The target is a WXG100 family type VII secretion target from Eubacteriales.

Target sequence: MKSSAEIRFDFQNARLQADRLEALADKIDSQVTDKMEDTAQQLHAAWTGDSANRFIAKHDDLRQQVRQSSRELRSIADEIRRIARRVYDAEMEALRIIAQRSSGGGGGGGGGR

Starting minibinder sequence: ESDEEEKAEKLLKFLKKQYELLEQFIEELEEKIKEMESSSDSDSSDAIERLREIIELLEEILEDLEEAFEETKEAAKHFR

Predicted structure:
Amino acid sequence: MKSSAEIRFDFQNARLQADRLEALADKIDSQVTDKMEDTAQQLHAAWTGDSANRFIAKHDDLRQQVRQSSRELRSIADEIRRIARRVYDAEMEALRIIAQRSSGGGGGGGGGR
Amino acid sequence: ESDEEEKAEKLLKFLKKQYELLEQFIEELEEKIKEMESSSDSDSSDAIERLREIIELLEEILEDLEEAFEETKEAAKHFR
């Protein structure tokens, strides 16, 4: 049986992992996609022709895929937070019920059982 | 409970999928650099160096993501 302190610790640990995933998504958005945008500008300036146009189009498609991965990491982080909240609430409710049973036992309510 | 265990397995699968997509992206960039180098197009040398910088940044992110995956996997054992 987890104590209330253990329940809080597990909840905080799960939220820490969600925060880490969100920080990685932030790094992708601010550093990787900025570098890819700069690269696209350099390609447009330095490279011409049909092969350059195909590469630049592919590069932009890959940039969109990288941004989609960032969005998925944020979605995963949010889902971890939701699951962690549900687990926390359920474990705290179980402790409350156990405490309530201790105080309410012994056939109080109706005399009839 | 089995429902929360199933959700945790889906999350780990999605997280691994993001790792694989970024790894695949690195591979595509590496192949493109090889094509640009073999074409003897001298105008592309700055672009090649920038693509290599992107690959290095993505490799750092993959290392961080792999660590985050292992920590999430350990945390998910407590959802059972």

Every structure and binding effect described here is computed, not measured.

## Variant 1: L22Y and E71R

L22, in the binder's first helix, only grazes target I28 and S69, while E71, in the second, rests against target Q17. Built from the starting design, the L22Y/E71R variant is predicted to be much the stronger binder and becomes the parent sequence.

Y22 lies against target S69 and hydrogen-bonds to it, which a leucine side chain cannot do. R71 keeps target Q17 and reaches R20, despite their like charges. The tyrosine offers the simpler explanation, but neither substitution is tested alone.

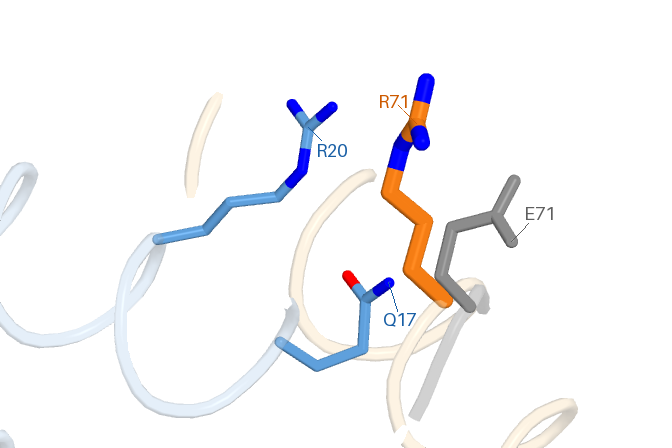
E71R beside target Q17 and R20, with the old side chain gray, the new one orange and target residues blue. In every panel, a dashed line is a polar contact in that particular model; some don't hold up in repeat predictions, and the text doesn't count them.

## Variant 2: K7M and E28Q

In helix 1, K7 touches target I83 near the like-charged R86, and E28 forms a salt bridge with target K58. The prediction for K7M with E28Q: a far worse binder, so the parent stays.

M7 spreads over target I76, I80 and I83, but Q28 loses the salt bridge, and binder E4 gives up target R86 for K2, close to the acidic E91. The disturbed charge pairing may outweigh the added hydrophobic contact.

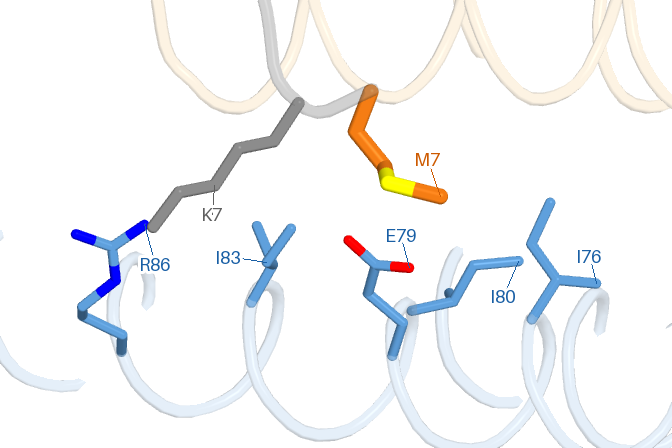
K7M with target I76, I80, I83 and R86.

## Variant 3: K7R and A76F

K7R keeps the positive charge beside target I83 and R86, and A76F enlarges a helix 2 alanine that has no stable partner. The variant shows improved predicted binding, and both substitutions enter the parent sequence.

R7 behaves much as the lysine did, whereas F76 settles onto target I80 and I83, and binder T72 also reaches I80. Covering those isoleucines with an aromatic ring is the likelier source of the gain, though R7 may contribute.

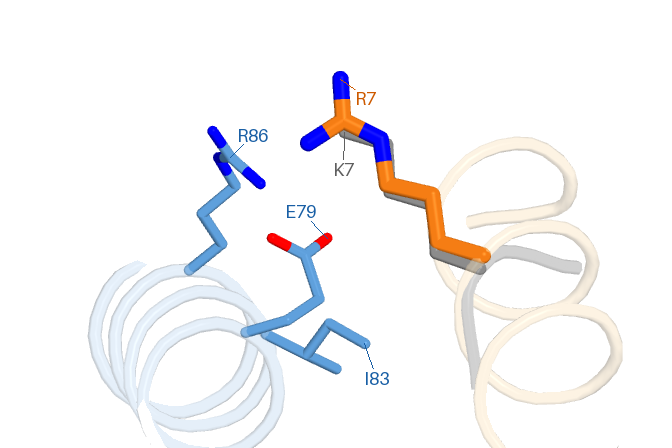
K7R with target E79, I83 and R86.

## Variant 4: E28N and R71V

In this parent, E28 only brushes target L62, and R71 lies against target Q17 near R20. With E28N and R71V, the variant is computed to be by far the weaker binder and is dropped.

N28 makes no lasting contact, while V71 still touches target Q17. The repulsion at R20 disappears and new polar contacts form elsewhere, so the contacts explain this large loss poorly.

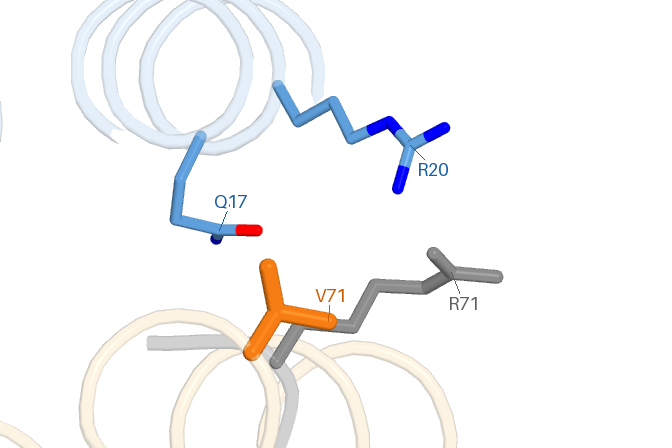
R71V with target Q17 and R20.

## Variant 5: E4R and A75G

E4, early in helix 1, leans on target R86 and V87 and forms a salt bridge with R86. A75, in helix 2, skims target N13, A14 and Q17. E4R with A75G: a much worse binder in the prediction, and not kept.

R4 retains only target V87, G75 has no steady contact, and binder T72 and F76 both leave target I80. A positive charge near target R86 could be repulsive, and glycine could loosen the end of helix 2.

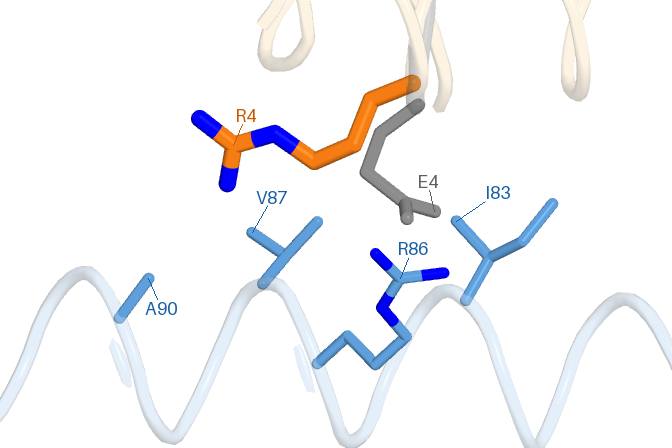
E4R with target I83, R86 and V87.

## Variant 6: E28R and D64P

E28R reverses a charge at the edge of target L62. D64P replaces a helix 2 aspartate that touches target L24 and pairs with K27. Modelled binding is reduced, and the parent stands.

R28 gains a hydrogen bond to target Q65, while P64 keeps L24 but loses the salt bridge. Proline also lacks the backbone amide hydrogen that a helix relies on, making it a natural suspect.

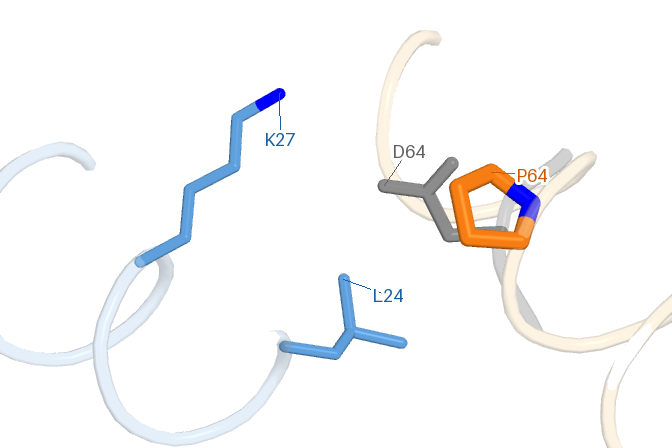
D64P with target L24 and K27.

## Variant 7: Y22V and K32L

Along helix 1, Y22 hydrogen-bonds to target S69 and K32 rests on target F55. Against the parent sequence, the Y22V/K32L variant is expected to be the weaker binder and is set aside.

L32 still meets F55, but V22 loses touch with the target. Valine is short and has no hydroxyl, so the loss probably arises at position 22, consistent with the first variant.

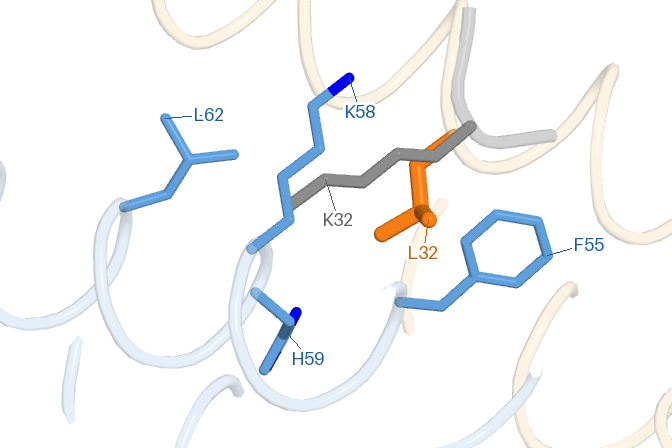
K32L with target F55, K58, H59 and L62.

## Variant 8: E67H and F76R

In helix 2, E67 has no regular partner, whereas F76 covers target I80 and I83. The computed result for E67H with F76R: a far worse binder, leaving the parent in place.

The binder can no longer be placed reliably on the target, so there are no new contacts to read. I suspect the cost of putting a charged group against the isoleucines, though H67 cannot be excluded.

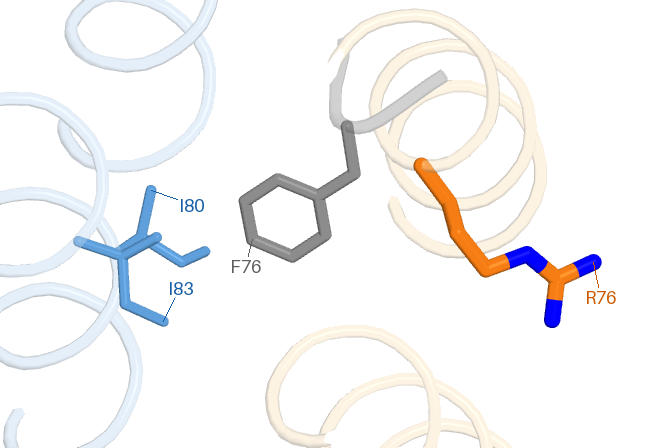
F76R with target I80 and I83.

## Variant 9: D43F and R50M

Early in helix 2, D43 makes no sustained contact, while R50 lies across target T39 and Q42 and hydrogen-bonds to the latter. The D43F/R50M variant shows essentially unchanged predicted binding and is not carried forward.

F43 merely grazes target A46. M50 loses the hydrogen bond but touches target D38, T39 and Q42, which suggests that this site does not need arginine.

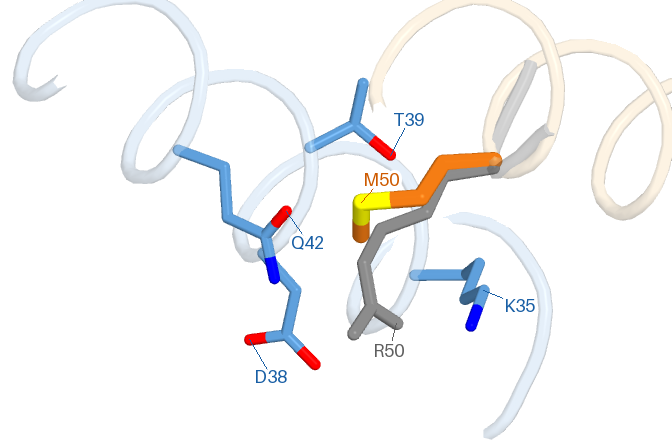
R50M with target D38, T39 and Q42.

## Variant 10: E53K and R71K

On helix 2, E53 forms a salt bridge with target K35, and R71 sits against target Q17 near R20. The E53K/R71K variant is predicted to be weaker than the parent, which is retained.

K71 keeps Q17, but K53 disengages, and binder I54 and I61 lose target T39 and K27, respectively. Reversing the charge opposite K35 seems a likelier cause than the conservative change at 71.

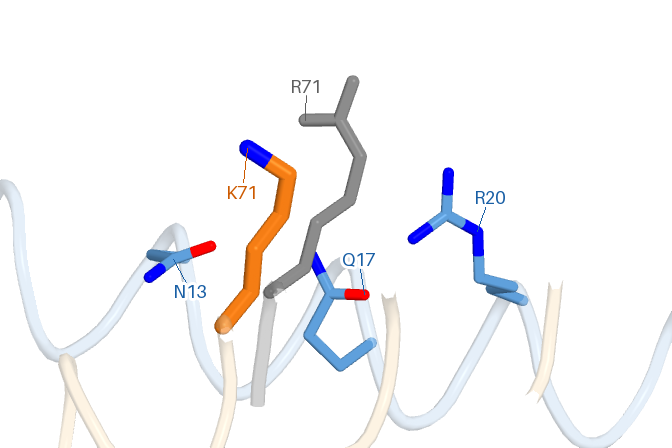
R71K with target N13, Q17 and R20.

## Variant 11: Q18E and R71H

Q18, midway along helix 1, hydrogen-bonds to target S69 and touches L73, while R71 adjoins target Q17. Q18E with R71H: no real change in computed binding, and the parent stays.

E18 reproduces the glutamine's contacts, presumably because either can accept a hydrogen bond from serine. H71 keeps Q17 and replaces the repulsion at target R20 with a hydrogen bond, yet that tidier chemistry brings no evident gain.

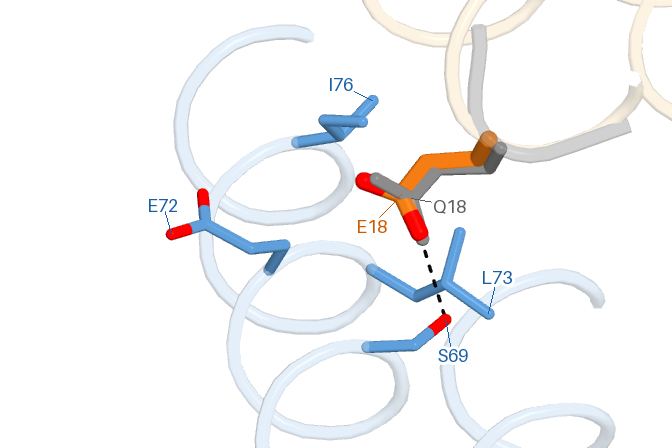
Q18E with target S69, E72 and L73.

## Variant 12: K32M and R50S

K32M replaces the helix 1 lysine on target F55, and R50S shortens the helix 2 arginine over target T39 and Q42. This variant shows improved modelled binding and becomes the parent sequence.

M32 contacts target L43 as well as F55, and S50 preserves both the T39 contact and the hydrogen bond to Q42. Binder E35 now also meets F55, and binder D41 hydrogen-bonds to target W47. A flexible, uncharged methionine plausibly suits this hydrophobic patch better than lysine, although the serine may share the credit.

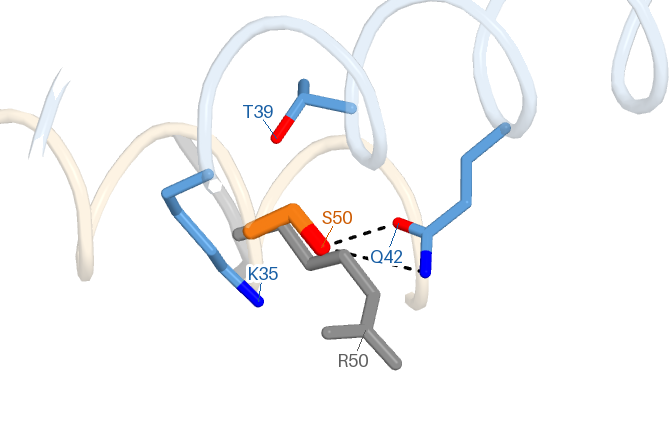
R50S with target K35, T39 and Q42.

## Variant 13: D3E and I54L

D3, near the binder's N terminus, has no steady partner, while I54 in helix 2 fits against target K35, M36 and T39. The D3E/I54L variant is predicted to be neither appreciably stronger nor weaker, so the parent remains.

E3 stays unengaged. L54 holds K35 and M36 but loses T39, and binder S50 moves its hydrogen bond from target Q42 to D38. The site apparently accommodates either aliphatic shape.

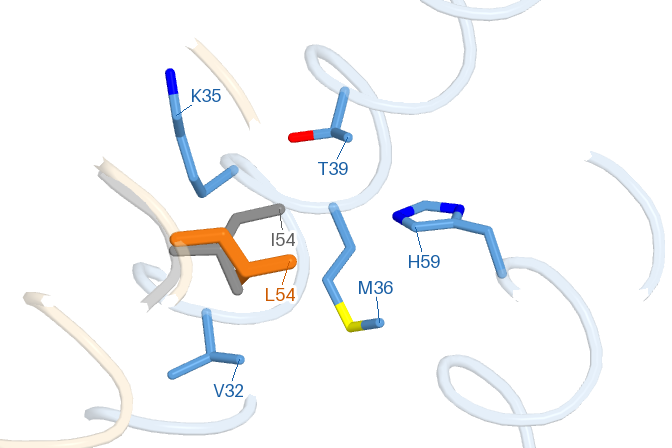
I54L with target K35, M36 and T39.

## Variant 14: L11V and S44L

L11 in helix 1 contacts target I76, E79 and I80, and S44 in helix 2 touches target W47. L11V with S44L: about the same expected binding, and neither is adopted.

The shorter V11 no longer reaches I76. L44 stays on W47, but binder D41 loses its hold on that tryptophan. These losses may be minor, or offset by leucine's larger nonpolar surface.

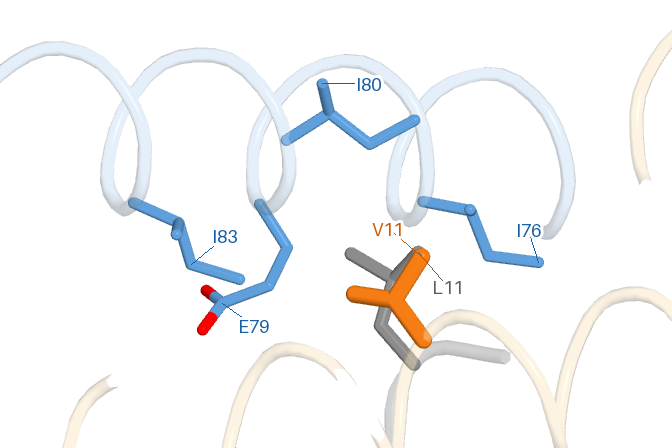
L11V with target I76, E79 and I80.

## Variant 15: E4S and F14S

In helix 1, E4 pairs with target R86 and F14 rests on target I76. The E4S/F14S variant shows roughly unchanged predicted binding, and the parent is kept.

S14 still touches I76, while S4 only skims target I83, R86 and V87. Both the ring and the salt bridge look dispensable. The large loss with E4R/A75G therefore more likely reflects the added positive charge or the glycine than the missing bridge.

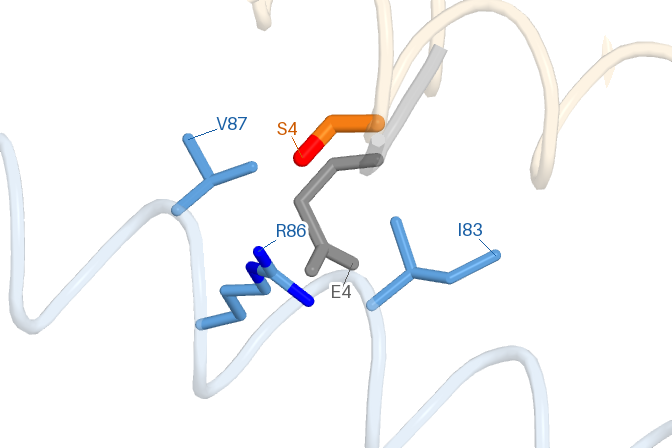
E4S with target I83, R86 and V87.

## Variant 16: L15I and E31A

L15 contacts target L21 and I76, while E31, further along helix 1, makes no lasting contact. The L15I/E31A variant is computed to bind about as well as the parent and does not replace it.

I15 keeps I76 but loses L21, which binder A68 now touches, perhaps in compensation. A31 remains uninvolved.

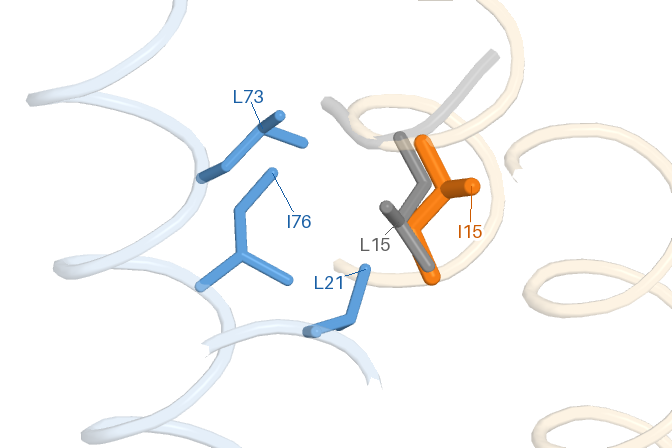
L15I with target L21, L73 and I76.

## The final design and what the target favors

The best predicted binder is variant 12, which carries K7R, L22Y, K32M, R50S, E71R and A76F. It is computed to be far better than the starting design, with a confidently modelled interface.

Final sequence: ESDEEERAEKLLKFLKKQYELYEQFIEELEEMIKEMESSSDSDSSDAIESLREIIELLEEILEDLEEAFERTKEAFKHFR

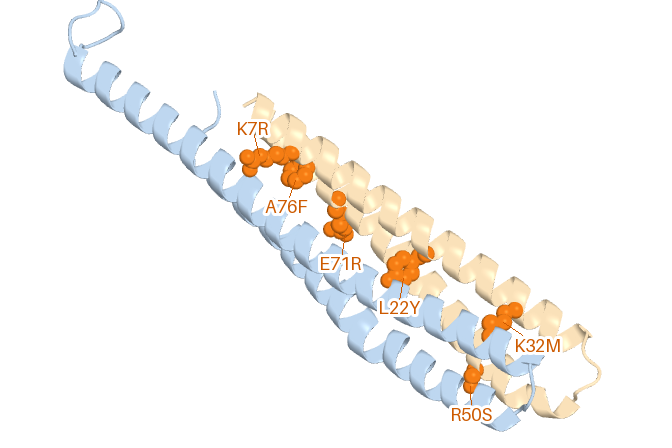
The final complex, with the target pale blue, the binder pale orange and side chains that differ from the start as orange spheres.

The predictions favor a helical pair with a long hydrophobic face. At one end, binder L11, L15, F76 and F79 cover the surface around target I76, I80 and I83. In the middle, binder F25 and L29 meet target L62, while binder I54, L57, L58, I61 and L65 follow the target from L24 to T39. At the other end, binder M32 and M36 cover target L43 and F55.

Because substitutions come in pairs, preferences at single positions are inferences. The predictions favor an aromatic ring at binder position 76, a long hydrogen-bonding side chain such as tyrosine at 22, and a flexible nonpolar one at 32. They also favor keeping acids at 53 and 64, opposite target K35 and K27. Conservative changes appear tolerated at binder positions 11, 15, 18 and 54, as do serine at 4, 14 and 50 and histidine at 71.

The predictions argue against positive charge at binder positions 4, 53 and 76, and against proline or glycine within helix 2. They also favor leaving binder E28 alone: its contacts are modest, but every variant that replaces it is predicted to bind less well.